The target is a YceI family protein from Bacteroidota, possibly a single domain of it.

Target sequence: MKSKSGWLTTLLLIAATSLVLAQQNVGGGQAKKWIISKNSSLSVNGTTNVNKFSCAVPNYDQVDTLTLSKSKTDNGIILSGSVTLSINAFDCHNSGMTSQLRKTLNEKQFPVLRIKFLSLNKMPVLNAKAEAITGLVEIKIAGVSKRFEVNYQITQTDQKNIRLLGSRYVNFSDFNLVPPSKLGGMIKARDQLSVDFQLNMTVMN

Starting nanobody, numbered sequentially like the target: QVQLQESGGGLVQPGGSLRLSCAASGTDYVPFMLGWYRQAPGKERELVASITRGGRTNYAESVEGRFTISRDNVKNTLYLQMNSLKPEDTAMYYCRDFDEDSWGQGTQVTVSS

Computed backbone of the complex, before any changes:
Amino acid sequence: MKSKSGWLTTLLLIAATSLVLAQQNVGGGQAKKWIISKNSSLSVNGTTNVNKFSCAVPNYDQVDTLTLSKSKTDNGIILSGSVTLSINAFDCHNSGMTSQLRKTLNEKQFPVLRIKFLSLNKMPVLNAKAEAITGLVEIKIAGVSKRFEVNYQITQTDQKNIRLLGSRYVNFSDFNLVPPSKLGGMIKARDQLSVDFQLNMTVMN
Amino acid sequence: QVQLQESGGGLVQPGGSLRLSCAASGTDYVPFMLGWYRQAPGKERELVASITRGGRTNYAESVEGRFTISRDNVKNTLYLQMNSLKPEDTAMYYCRDFDEDSWGQGTQVTVSS
């Protein structure tokens, strides 16, 4: 006569592993997914002691998603996903400046810039009026990762289309970088940069 | 953290071919940029090839036309097809995830007559 205790022990072990795997899915409620369109862009804007500069990636050359959900454990708002760019995709509209940017960012060793989305401060109310929201991101440049609070403006212009504008000041020194200079130091970039991005996204379920 | 496991190295005669693989595990994302590096004895580690998630490639001049980098984003696996191998290609070959700055343990490629 088979003992049922051995089957209960096996089921408990299977159930325990299943519960652990299920609980690793921390998202609560129905998650919303947004596909990042290729016409999305990112720019880095700064100043020198004599002028301004702007370096941009005008198009996003892959398909990525952002996922918006509510945490079951603390009702926090999770925004997850990443925007990742090749440093060599930046164009400063001047070949000398573009080359200087790549050198300053140590592109040869660290060819990737990444913005990893972590959270929003509230659940967005998506409609035609732009809504100001903040959120936490992790920015990685030149092998250094740091967390920042980013200011967003989020608009849903129709049932399918969402635009997210993100903006944050950072410093070269936040990433252990030295601002570039020219002419023996007579022209120097300031430490502060503005990282600005526009994510044009489509809704999926 | 992503875990990277290389395979496919070995001993081959000049003019021969090998196919390296690197399985990426321990993550639920598909890395944006992956690449192969190599290090010969007494030399610094050098980039061999890289590839983005969208398929944009970059090759070192020394291997262009002979090596082909590719990836399978469903399996999360990186490949290096190495043709027309030369003795100077002898090295330990490493897989790198540029997003996390993670490295594999390496697989040895030896090209010897």

All structures and effects described here come from computation, and none from experiment.

The first variant combines F32Y and M33E in the binder's CDR1 with E100Y in CDR3, and predicted affinity falls sharply. In the starting design, F32 lies against the target's Q62, T84, L85, S86 and V112, M33 covers P111 and V112, and E100 forms a salt bridge with R114. The variant cannot be placed reliably on the target. A charge beside nonpolar residues and the loss of a salt bridge are both plausible costs, but the substitutions cannot be judged separately.

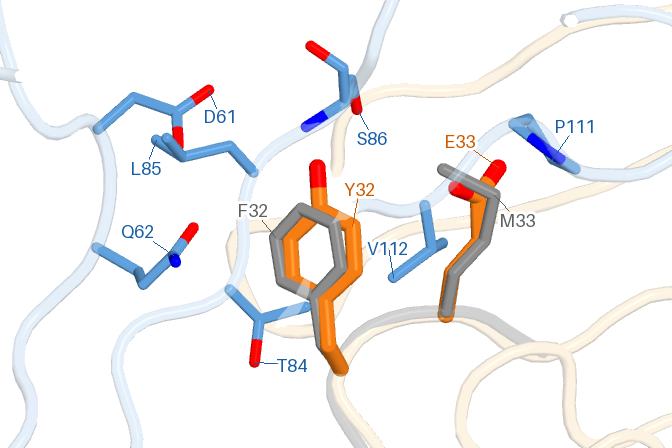
F32Y and M33E, overlaid on the earlier pose near Q62, S86, P111 and V112, with old side chains gray, new ones orange and target residues blue. Each close-up shows one of several predicted models, with close polar atoms joined by dashes; a bond that most other predictions lack is treated as absent in the text.

Pairing R96S with F98Y in CDR3 is predicted to be strongly deleterious. R96 hydrogen-bonds to the backbone of the target's Q109, while F98 rests on P111. The new binding geometry is uncertain, though serine is probably too short to reach where arginine does.

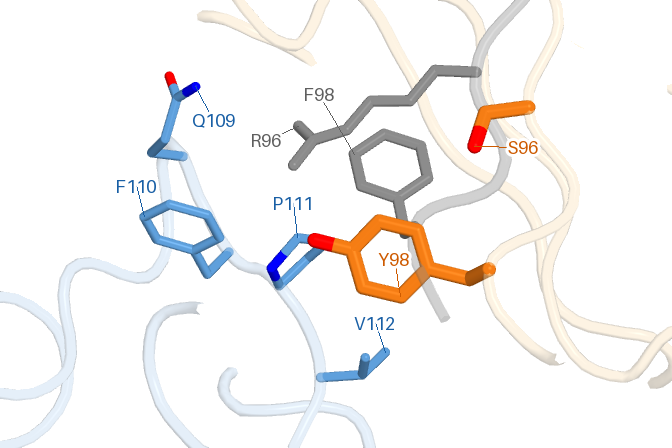
R96S and F98Y, shown with the target's Q109, F110, P111 and V112.

With M33E and D99L, predicted binding is reduced, and no dependable model of the complex emerges. Glutamate again replaces the methionine over the target's P111 and V112, which offer nothing to balance its charge. D99 bonds to the target's K140 through its own backbone, so leucine could in principle keep that bond, but it may alter the loop's shape.

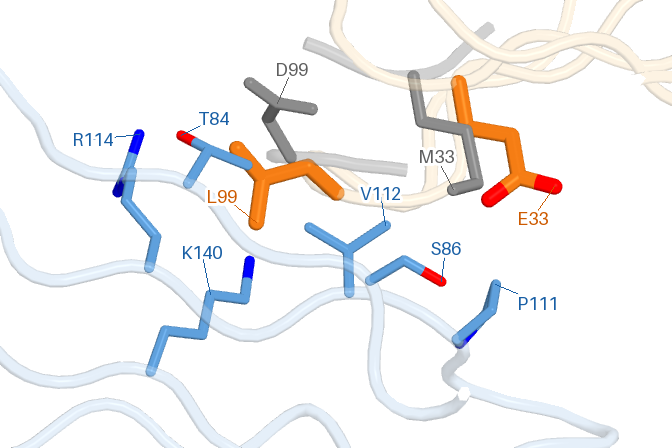
M33E and D99L near the target's P111, V112, R114 and K140.

F32H together with F98I is predicted to destabilize the complex. The original phenylalanines both touch the target, F32 across the strand from T84 to S86 and F98 at P111. Histidine is smaller and more polar, and isoleucine branches near the backbone. Either could disturb the fit, but the variant's placement is too uncertain to tell.

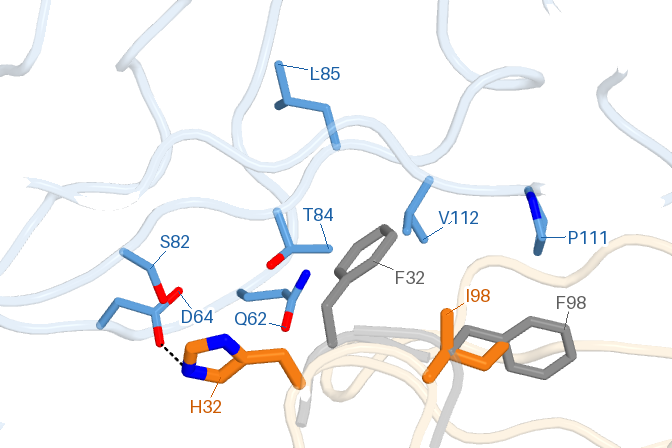
F32H and F98I with the target's Q62, T84, L85, P111 and V112.

D101L alone gives a lower predicted affinity. The binder's D101 sits against the target's F110 and makes a salt bridge with K140. The new contacts are unresolved, but leucine cannot pair with a lysine's charge and presumably offers too little in exchange.

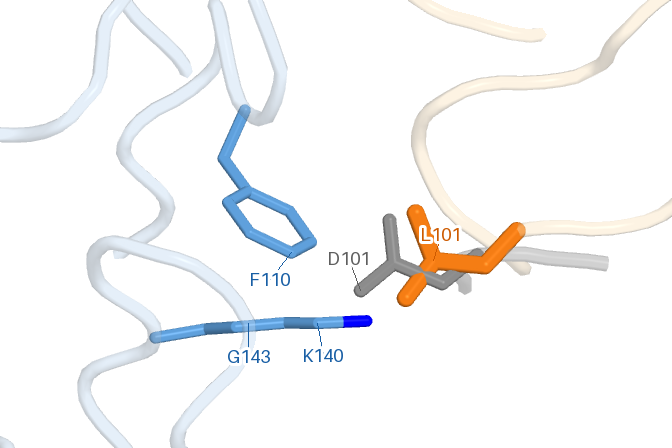
D101L beside the target's F110, K140 and G143.

Predicted affinity drops steeply when F32W is joined by T52L in CDR2. T52 has no consistent contact with the target, whereas F32 is already closely surrounded by Q62, T84 to S86 and V112. Tryptophan may be too bulky there, although without a trustworthy structure the leucine remains a suspect too.

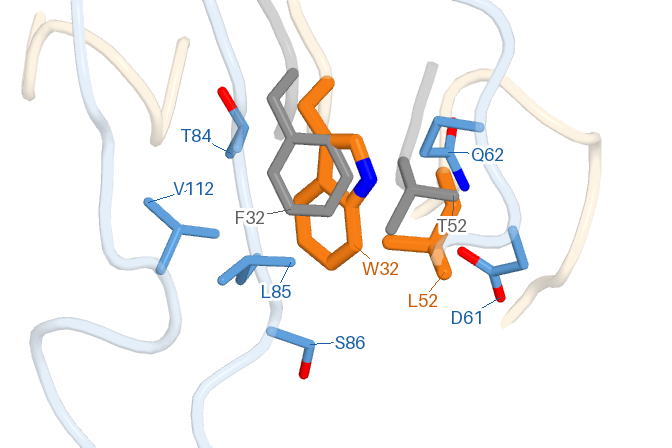
F32W and T52L near the target's D61, Q62, S86 and V112.

The combination F32V, R96Y and F98R is predicted to destabilize the complex greatly, and its orientation on the target is unclear. Valine covers much less surface than F32, tyrosine replaces the arginine that bonds to the target's Q109, and a positive charge arrives at the position facing P111. Any of these could contribute.

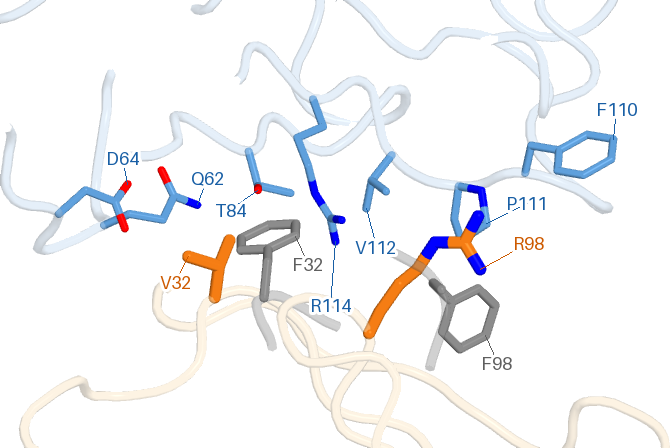
F32V and F98R with the target's Q62, T84, P111 and V112.

F98N on its own raises predicted affinity substantially, and this variant becomes the running best. Asparagine touches the target's P111 just as phenylalanine did, so the contacts do not explain the gain. A smaller side chain may let CDR3 settle more comfortably. At the least, the model does not require an aromatic ring against this proline.

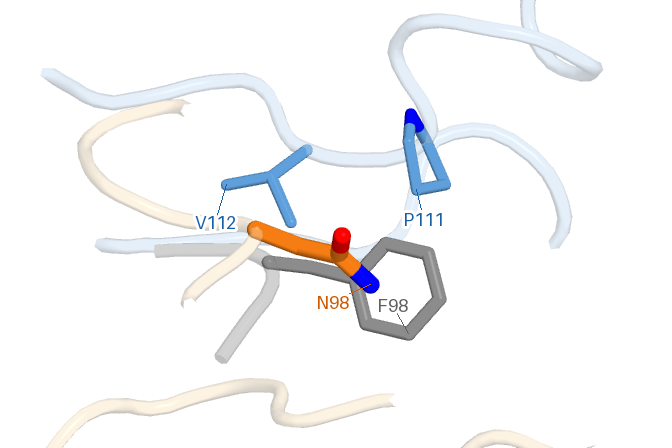
F98N next to the target's P111 and V112.

On that background, Y29W, R96T and D99Q together give much lower predicted affinity. The binder's Y29, in CDR1, makes no lasting contact with the target, but R96 and D99 hold CDR3 to Q109 and K140. The variant has no well-defined pose. Threonine probably cannot reach the Q109 backbone, and the other substitutions may add to the cost.

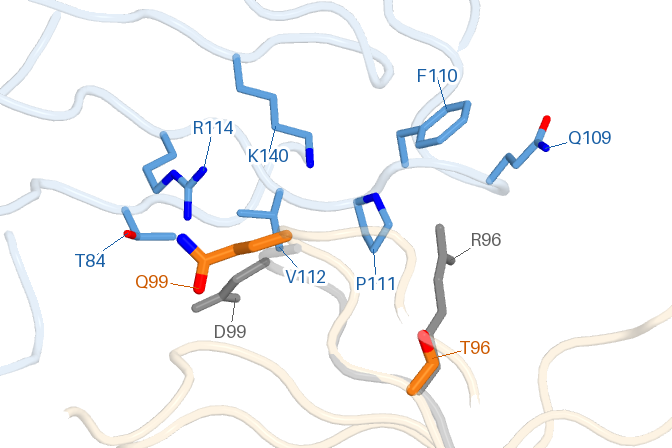
R96T and D99Q, overlaid on the earlier pose near the target's Q109, R114 and K140.

Predicted binding is greatly reduced by Y29F with D99S. The result is hard to read from contacts, since Y29 has no regular partner, D99 bonds to the target's K140 through its backbone, and the variant's pose is uncertain. These side chains may support the shapes of their loops, or the aspartate's charge may suit the nearby K140 and R114.

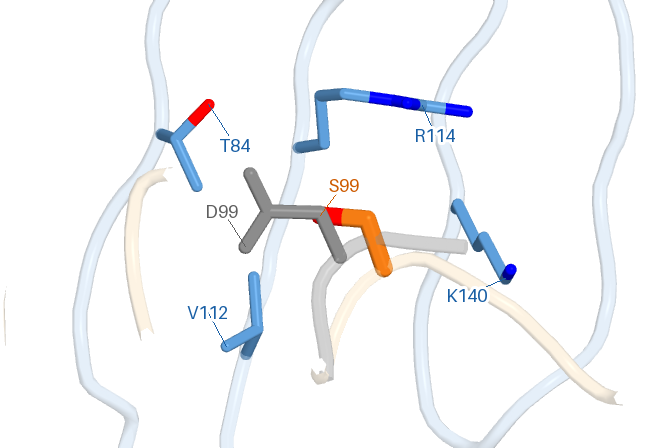
D99S, overlaid on the earlier pose with the target's T84, V112, R114 and K140.

N98K, D99S and D101E, all in CDR3, are jointly predicted to be highly deleterious. They replace residues that meet the target's P111, K140 and F110, and no reliable arrangement results. Glutamate keeps the charge of D101 but adds length. The other two make the loop more positive, which probably suits a surface bearing K140 and R114 poorly.

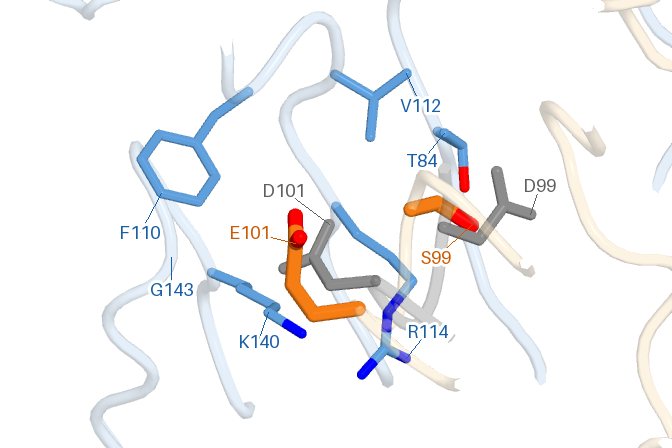
D99S and D101E near the target's F110, R114, K140 and G143.

For M33Y with D101M, predicted affinity is far lower. A rigid ring replaces the flexible methionine over the target's P111 and V112, and position 101 gives up its salt bridge to K140. Crowding or uncompensated loss of that pairing could be responsible, but the new contacts cannot be established.

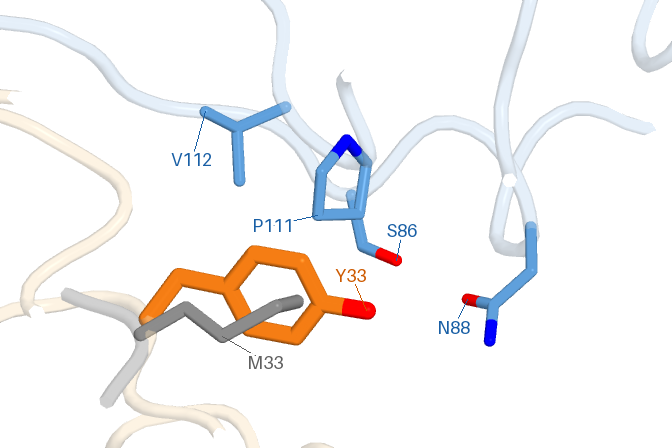
M33Y with the target's S86, N88, P111 and V112.

R96L plus D101S also brings a large fall in predicted affinity, with no settled binding geometry. Leucine's side chain cannot hydrogen-bond to the target's Q109 backbone, and serine has neither a charge for K140 nor much surface for F110. CDR3 may thus lose its hold in both places.

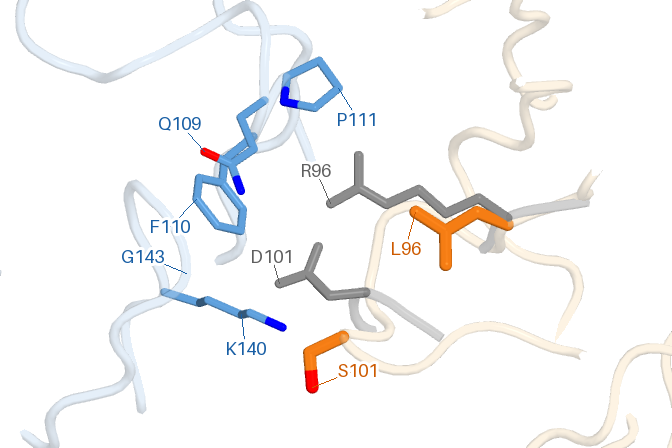
R96L and D101S, overlaid on the earlier pose near the target's Q109, F110 and K140.

R56T and N58K, both in CDR2, are predicted to stabilize the complex, and this variant takes over as the running best, retaining F98N. Position 56 only grazes the target's D61, whether as arginine or threonine. N58 had no stable partner, whereas K58 forms a salt bridge with E107 on a target helix. Elsewhere, the binder's R53 gains a hydrogen bond to Q62, and the backbone of its E100 gains one to K140. The new charge pair is an appealing explanation, though neither substitution is tested alone.

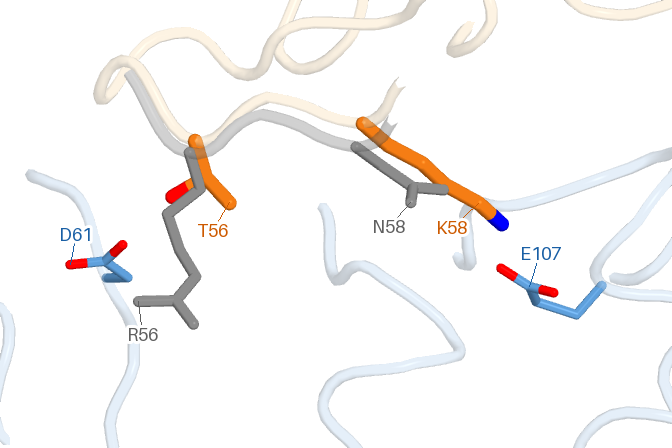
R56T and N58K with the target's D61 and E107.

Adding F32Y, R53K and D101Y improves predicted binding, and all three are carried forward. Y32 keeps the packing of phenylalanine and adds hydrogen bonds to the target's D61 and the backbone of S86. K53 preserves arginine's salt bridge with D64 but loses the bond to Q62. Y101 gives up the salt bridge with K140 and instead lies against F110, K140 and G143. Meanwhile, the binder's E100 trades its backbone hydrogen bond to K140 for a salt bridge.

Broader ring contact and a replacement partner for K140 may explain why tyrosine is accommodated at 101 where leucine was not, although the background differs and credit cannot be divided. F32Y also appeared in the first variant, a reminder that a poor combination does not rule out each of its members.

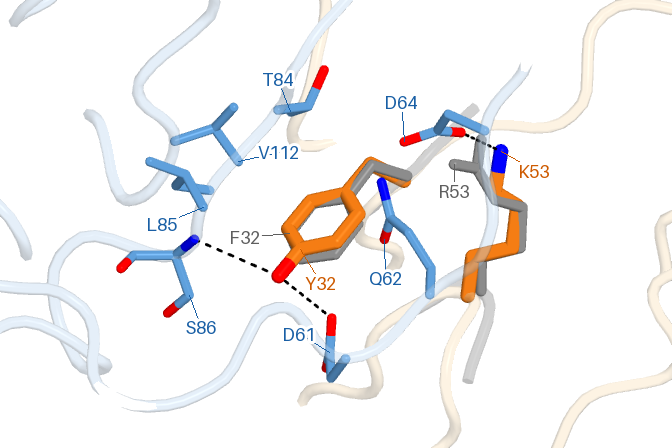
F32Y and R53K with the target's D61, Q62, D64 and S86.

This design is the best overall, with far higher predicted affinity than the start and a confidently modelled interface. It carries F32Y, R53K, R56T, N58K, F98N and D101Y. In its model, the binder's T52 and T56 both hydrogen-bond to the target's D61, and M33 also touches S86.

Final sequence: QVQLQESGGGLVQPGGSLRLSCAASGTDYVPYMLGWYRQAPGKERELVASITKGGTTKYAESVEGRFTISRDNVKNTLYLQMNSLKPEDTAMYYCRDNDEYSWGQGTQVTVSS

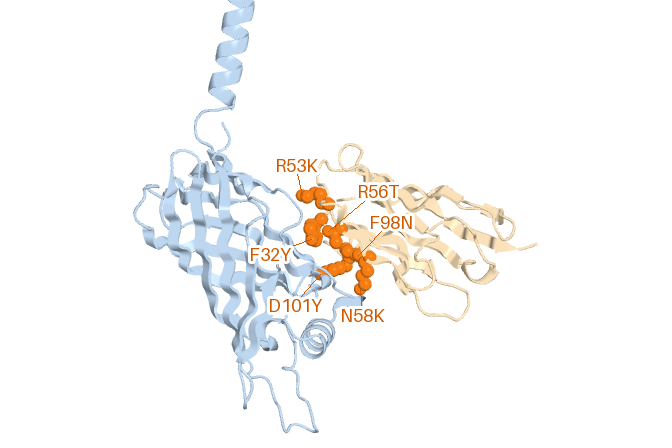
The whole final complex, with the target pale blue, the binder pale orange and side chains that differ from the start as orange spheres.

Against this target, the predictions favor close packing in the middle of the site, with matched charges around it. Binder position 32 suits a six-membered aromatic ring over T84 to S86 and V112, with tyrosine adding hydrogen bonds. Position 33 suits a flexible nonpolar methionine over P111 and V112, and position 98 does better with compact asparagine than with phenylalanine. In CDR2, the favored design places lysines at 53 and 58 opposite the target's D64 and E107, and threonines at 52 and 56 beside D61. In CDR3, it keeps the long R96 for the Q109 backbone and the acidic D99 and E100 near K140 and R114, with tyrosine at 101 against F110.

The predictions argue against leucine at 101 in the starting background. More tentatively, because these changes came only in combinations, they discourage replacing M33, R96 or D99, putting valine, histidine or tryptophan at 32, and introducing a positive charge at 98.